A site that mixes greasy side chains with lysines poses an awkward chemical problem: a binder has to cover the nonpolar surface while leaving nearby charged and polar groups with a partner or with access to water. The target here, a DUF4252 domain-containing protein from Flavobacteriaceae, offered such a site to a 69-residue helical minibinder. All structures and binding effects described here were computed predictions, and none was measured.

Target sequence: MKKIISLIAILFITINTTAQIKEVSIDSKKNTKKTVRISNINLLGNLIGQLNKESNKDFYSMSYKDFKNTDQSDIKTFAIGNKETVKQYRDIMLTMILNKTNEKTIELEGNTISFKRKSNSIETLITNKDGKTSKMKWITKKHINILFPANKLN

Starting binder: SLEDIVDAIVEEKKDLAPEDIFEAAMNFNDIYQAIKSSGDGGSEEAQAILALLLEVKKRLMAIVYEKEN

A model of the two together, with the target as the first chain:
Amino acid sequence: MKKIISLIAILFITINTTAQIKEVSIDSKKNTKKTVRISNINLLGNLIGQLNKESNKDFYSMSYKDFKNTDQSDIKTFAIGNKETVKQYRDIMLTMILNKTNEKTIELEGNTISFKRKSNSIETLITNKDGKTSKMKWITKKHINILFPANKLN
Amino acid sequence: SLEDIVDAIVEEKKDLAPEDIFEAAMNFNDIYQAIKSSGDGGSEEAQAILALLLEVKKRLMAIVYEKEN
Repeated sequence: MKKIISLIAILFITINTTAQIKEVSIDSKKNTKKTVRISNINLLGNLIGQLNKESNKDFYSMSYKDFKNTDQSDIKTFAIGNKETVKQYRDIMLTMILNKTNEKTIELEGNTISFKRKSNSIETLITNKDGKTSKMKWITKKHINILFPANKLN
Repeated sequence: SLEDIVDAIVEEKKDLAPEDIFEAAMNFNDIYQAIKSSGDGGSEEAQAILALLLEVKKRLMAIVYEKEN
């Protein structure tokens, strides 16, 4: 108990400092002049999510490791749209968490996006035009706000 | 010991639903990344904490995978 409490106190202090540092994007080898990484989250080499913007166009996309399998190199991308669409996309998930909505499905840029809430987390299934499905892992309100940072979308 | 701390954390979380275990792994990952990015993670204490967090992340994710089959 003492060891856990001491570790928690150290972690709490670090968390308060991290909020500002976490917004600094990690440059990826996939970043080209055509696209810019707005935000990303990685866990043990798995891309949980990465918001991309085209450099000279108001157009955003989401890249992620497909969690239907264990292959860390299996990266998928779906188009979201302009900045207003990105904000609406974020708000769908935040509203589902707030209102405890279990499921919601939208059509987005030719893909079917199915959001499923479990507890305080949103899992996303993406079905492309060919009917192939892939999966983004659960993200909470905290991580939704990291992926869709207000200061870069306002 | 650090192993005892890791064991205690994992024991506390292991019976949760897999989405809640995954949330815990993500929260520990946030702390891990913050320490790595703080610019002075080279101290013995920082390195010990990073090793602990890495092991917690790995063990929690193994449980998530097992529960999802």

In the starting model, the binder's second helix ran across the site, with Pro18, Glu19 and Phe22 against target Trp138, and Phe22, Met26 and Asn29 against target Leu43. Binder Asp30 met target Lys142 and His143. From the third helix, Lys57, Lys58 and Met61 lay on target Leu44, while Glu68 reached target Lys137. Each design was built on, and compared with, the best one so far, called the baseline.

## Design 1: position 29

On this prediction, p.Asn29Leu would make binding much weaker. Asn29, in the second helix, had rested on target Leu43 and formed a hydrogen bond to the backbone of target Asn42. With leucine, the binder could not be placed reliably. Leucine is similar in size but has no polar side-chain atoms, so the missing hydrogen bond was a plausible cause. The change was discarded.

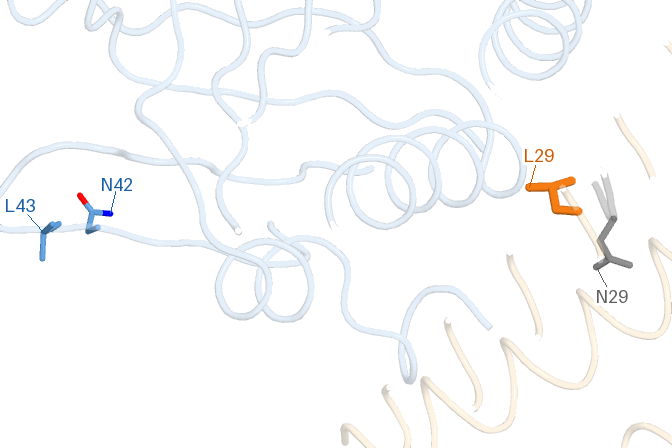
Close-up of p.Asn29Leu near target Asn42 and Leu43, with the old side chain in gray, the new one in orange and target residues in blue. The close-ups each come from a single predicted structure, whose polar contacts are dashed; some don't hold up in repeat predictions, and the text doesn't count them.

## Design 2: positions 19 and 58

With p.Glu19Lys/p.Lys58Gln in place, the binder appeared to fall far short of the baseline, and the model settled on no trustworthy arrangement. Glu19 had lain against target Lys118 and Trp138, and Lys58 against target Leu44. A lysine at 19 might have repelled Lys118, while glutamine at 58 offered a shorter, uncharged chain. Their effects could not be separated, and neither was kept.

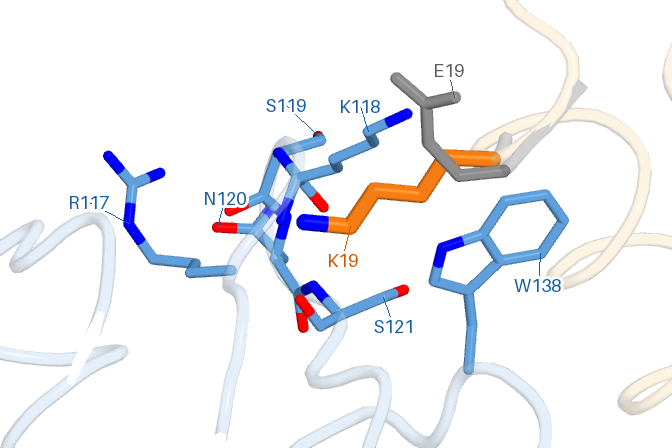
Close-up of p.Glu19Lys laid onto the earlier design's pose, with target Lys118, Ser119 and Trp138 among the residues drawn.

## Design 3: positions 8 and 37

The modelled interaction of the p.Ala8Leu/p.Ser37Trp variant lost a great deal of strength against the baseline, and its binding position became uncertain. Neither Ala8 in the first helix nor Ser37 in the second had touched the target consistently, so the contacts did not explain this. The added bulk may have disturbed the binder's own packing. Both changes were dropped.

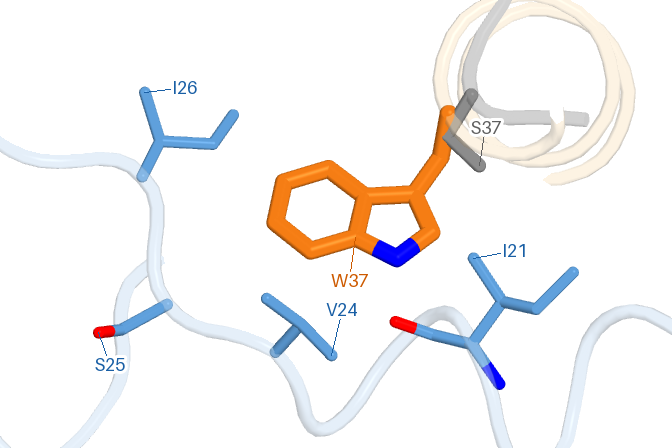
Close-up of p.Ser37Trp laid onto the earlier design's pose, with target Ile21, Val24, Ser25 and Ile26.

## Design 4: position 20

Putting p.Asp20Glu into the binder raised its predicted affinity. Asp20 had hydrogen-bonded to target Ser119, whereas the longer glutamate only grazed it. Elsewhere, binder Ile5 gained a contact with target Ile4. The hydrogen bond was apparently dispensable, and glutamate's greater preference for helices may have helped, though the local contacts did not account for the gain. This design became the baseline.

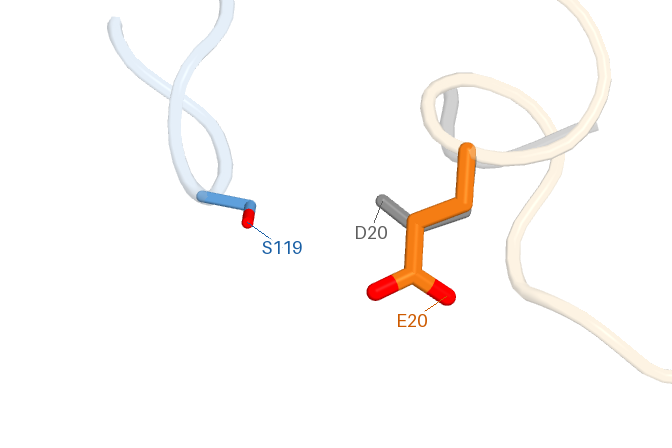
Close-up of p.Asp20Glu with target Ser119.

## Design 5: position 19

After p.Glu19Thr, the binder likely bound far more loosely, and no dependable complex emerged. Short, branched threonine probably could not reach across target Lys118 and Trp138 as glutamate had. Like the lysine tried earlier, it also removed a negative charge beside Lys118, suggesting that this position needed acidity, perhaps together with length. Glu19 stayed.

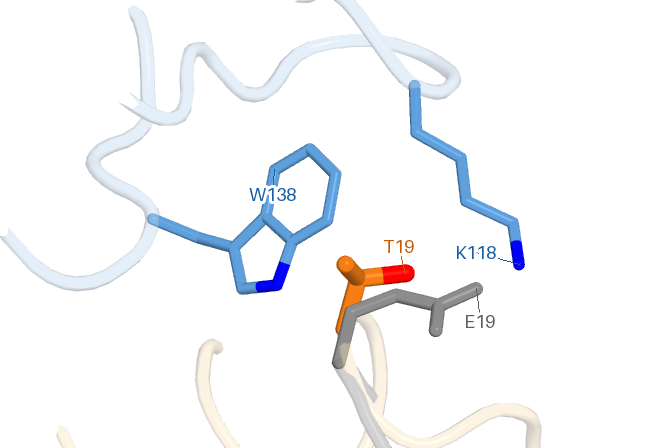
Close-up of p.Glu19Thr with target Lys118 and Trp138.

## Design 6: position 58

Predicted binding with p.Lys58Arg held about level. Arginine lay on target Leu44 as lysine had, presumably because both have a long hydrocarbon stem beneath the charge. Contacts from binder Ile5 to target Ile4 and from binder Ile31 to target Ile15 disappeared without evident cost. The baseline kept lysine.

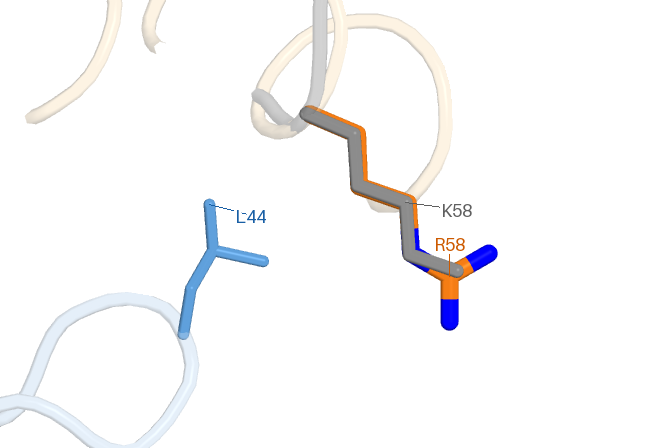
Close-up of p.Lys58Arg with target Leu44.

## Design 7: position 5

On this prediction, p.Ile5Lys would weaken binding. The lysine, in the first helix, lost isoleucine's contact with target Ile4, the binder shifted, and its Ile31 left target Ile15. Those same contacts had vanished harmlessly in the previous design, so the cost may instead have come from the shift, or from a charge disturbing the binder's own nonpolar packing. Ile5 was retained.

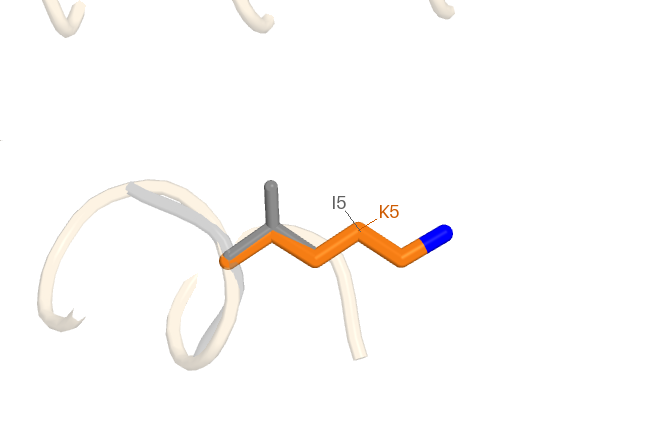
Close-up of p.Ile5Lys with the old binder laid onto the new pose and no target residue near enough to draw.

## Design 8: position 53

With p.Leu53Glu in place, the binder appeared to match the baseline in the model. Leu53, in the third helix, had only brushed target Leu11, and glutamate made no lasting contact. Such a marginal position could apparently trade a greasy side chain for a charged one. The change was not carried forward.

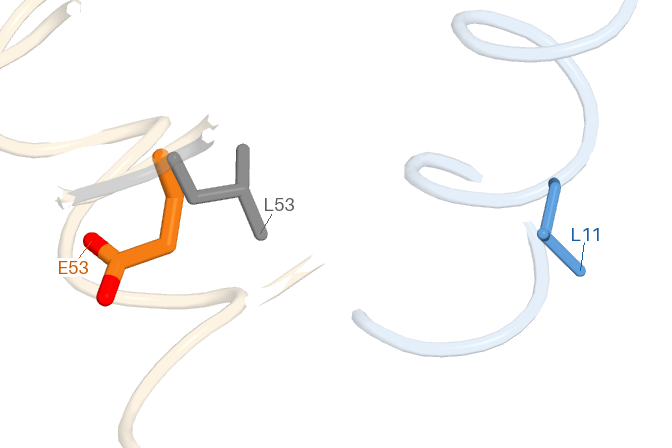
Close-up of p.Leu53Glu with target Leu11.

## Design 9: positions 30 and 68

The p.Asp30Asn/p.Glu68Leu variant made a far weaker predicted interaction than the baseline, with no credible docked structure. Asp30 had formed a salt bridge with target Lys142 and a hydrogen bond to His143. Glu68 had paired with target Lys137 and leaned on Trp138, despite sitting near the like-charged Glu123. Removing both acids presumably cost more than relieving that repulsion returned, but neither change could be singled out. Both were rejected.

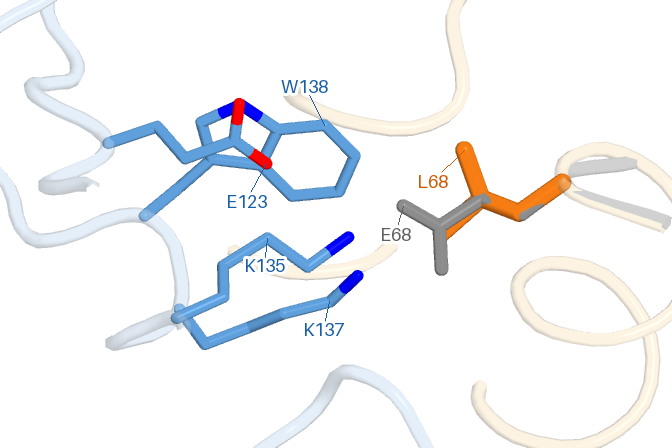
Close-up of p.Glu68Leu laid onto the earlier design's pose, with target Glu123, Lys135, Lys137 and Trp138.

## Design 10: position 30

When p.Asp30Ser went into the binder, computed affinity fell sharply and the binder's placement became unreliable. Serine can form hydrogen bonds, but it is short and cannot form a salt bridge with target Lys142. This single change suggested that aspartate's pairing with Lys142 and His143 was an anchor. The baseline stood.

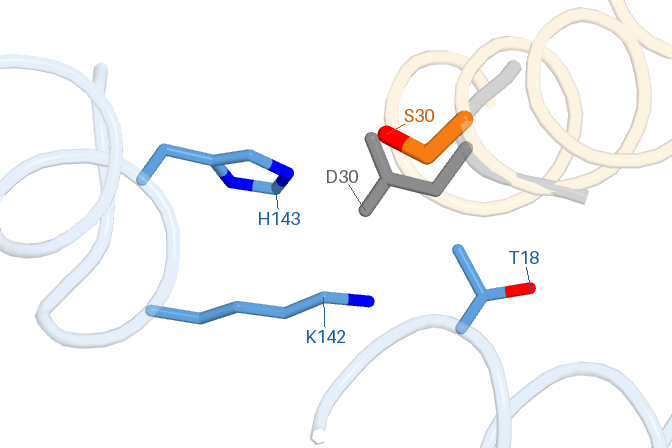
Close-up of p.Asp30Ser laid onto the earlier design's pose, with target Thr18, Lys142 and His143.

## Design 11: positions 26 and 67

After p.Met26Tyr/p.Lys67Arg, binding was expected to be much looser, and the model could not locate the binder with confidence. Flexible Met26 had nestled among target Ile41, Leu43, Ile48 and His143, where a rigid tyrosine ring may not have fitted. Lys67 had made no regular target contact, but its replacement was not tested alone, so crowding at 26 remained an inference. Neither change was adopted.

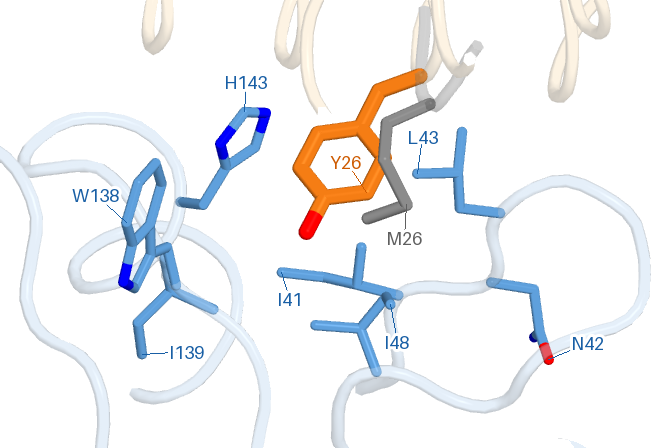
Close-up of p.Met26Tyr with target Ile41, Leu43, Ile48 and His143 among the residues drawn.

## Design 12: position 54

Modelled binding with p.Leu54Thr improved. Both the old leucine and the new threonine, in the third helix, just skimmed target Leu44, so the contacts offered no explanation. A smaller, more polar side chain may simply have suited the edge of the interface. This became the baseline, now carrying Glu20 and Thr54.

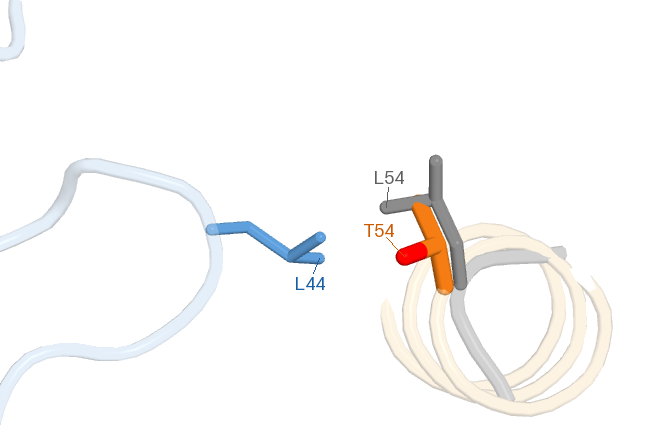
Close-up of p.Leu54Thr with target Leu44.

## Design 13: position 30

On this prediction, p.Asp30Glu would weaken binding greatly. Glutamate kept the salt bridge to target Lys142 and lay against Lys142 and Ile146, but lost the hydrogen bond to His143. Charge alone therefore seemed insufficient: an extra methylene probably carried the carboxylate past the spot where it could serve both partners. Aspartate remained.

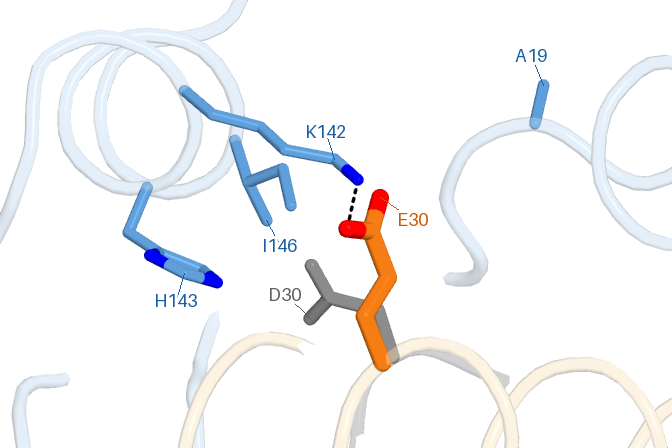
Close-up of p.Asp30Glu with target Ala19, Lys142, His143 and Ile146.

## Design 14: position 47

With p.Gln47Lys in place, the binder appeared to perform much like the baseline in the prediction. Neither side chain at this third-helix position engaged the target steadily, which probably explained why the added charge mattered little. The baseline was left as it was.

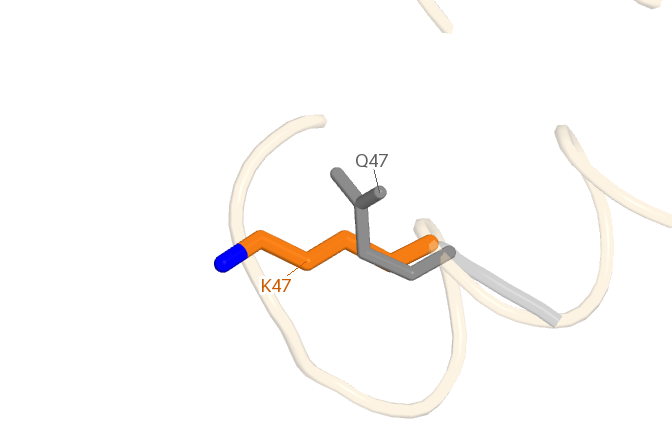
Close-up of p.Gln47Lys, with no target residue near enough to draw.

## Design 15: positions 23 and 26

The predicted interaction of the p.Glu23Ala/p.Met26Leu variant gained strength over the baseline. Glu23 had rested on target Thr140, while alanine made only glancing contact with Thr140 and Ser121. Leu26 kept methionine's contact with target His143 but not those with Ile41, Leu43 and Ile48.

The gain thus came despite sparser packing. Alanine may have spared an unpaired charge from partial burial, and compact leucine may have fitted with less strain, but neither could be credited alone. Both entered the baseline.

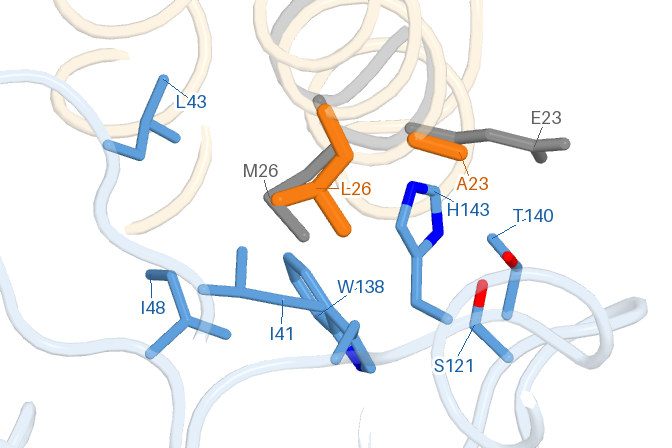
Close-up of p.Glu23Ala/p.Met26Leu with target Ile41, Leu43, Ile48, Ser121, Thr140 and His143 among the residues drawn.

## Design 16: positions 20 and 30

Putting p.Glu20His/p.Asp30Trp into the binder lowered its predicted affinity steeply. His20 grazed target Ser119 just as glutamate had. Trp30 lay against target Lys142 and Ile146 but lacked aspartate's salt bridge and hydrogen bond, and a new hydrogen bond from the backbone of binder Leu26 to target His143 did not rescue the design. The earlier single changes at 30 made tryptophan the likelier cause, although histidine may have contributed. Both were discarded.

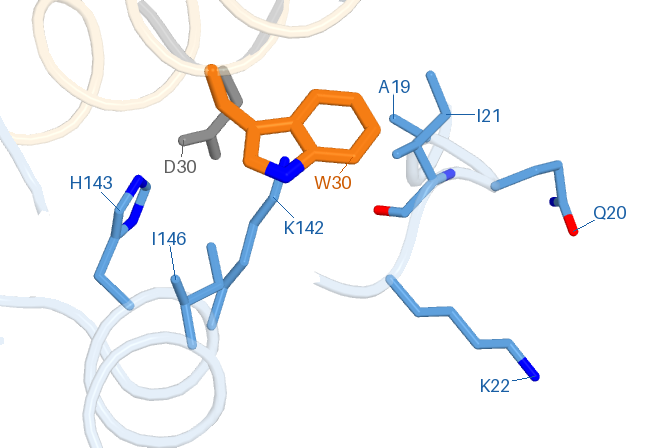
Close-up of p.Asp30Trp with the old binder laid onto the new pose and target Lys142, His143 and Ile146 among the residues drawn.

## Design 17: positions 27 and 29

After p.Asn27Gln/p.Asn29Gly, the binder likely held the target far more loosely. Gln27 lost asparagine's faint contact with target Lys142 and His143, and Gly29 lost both the hydrogen bond to target Asn42 and the contact with Leu43. Binder Pro18 and Glu68 left target Trp138, while binder Phe22 and Tyr65 found target Ile48 and Thr70, respectively. The missing hydrogen bond echoed the leucine result, and glycine may also have loosened the helix, but the changes were not separated. Neither was kept.

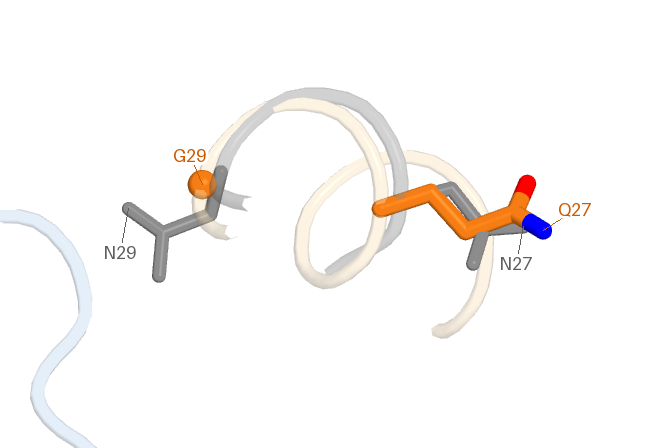
Close-up of p.Asn27Gln/p.Asn29Gly with the old binder laid onto the new pose and no target residue near enough to draw.

## What the predictions favored

The best binder was design 15, carrying p.Asp20Glu/p.Glu23Ala/p.Met26Leu/p.Leu54Thr. Its predicted binding was far better than the starting binder's, and its interface was modelled with confidence.

Final binder: SLEDIVDAIVEEKKDLAPEEIFAAALNFNDIYQAIKSSGDGGSEEAQAILALLTEVKKRLMAIVYEKEN

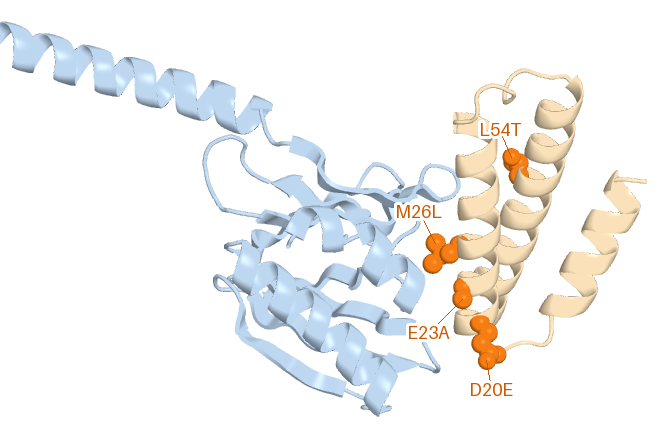
The whole final complex, with the target in pale blue, the binder in pale orange and the side chains that differ from the start as orange spheres.

The predictions favored precisely placed polar groups on the binder's second helix: a short acid, Asp30, serving target Lys142 and His143; an amide, Asn29, bonding to the backbone of target Asn42; and a long acid, Glu19, against target Lys118 and Trp138. Every design that replaced one of these fared much worse.

Nonpolar packing accompanied them, with binder Pro18 and Phe22 on target Trp138, and Phe22, Lys57 and Met61 on target Leu43. Target Leu44 was covered by binder Lys57, Met61 and a long side chain at 58, either lysine or arginine. Binder Glu68 kept its salt bridge to target Lys137, although its importance was never tested alone.

Gains came from modest changes around these contacts: glutamate at 20, threonine at 54, and alanine at 23 together with leucine at 26. Positions 47 and 53 tolerated the charges tried there. The predictions argued against lysine at 5 and, less certainly, against added bulk at 26 or at 8 and 37 together. Above all, they disfavored trading a well-placed polar group for more surface contact, even when the charge was preserved.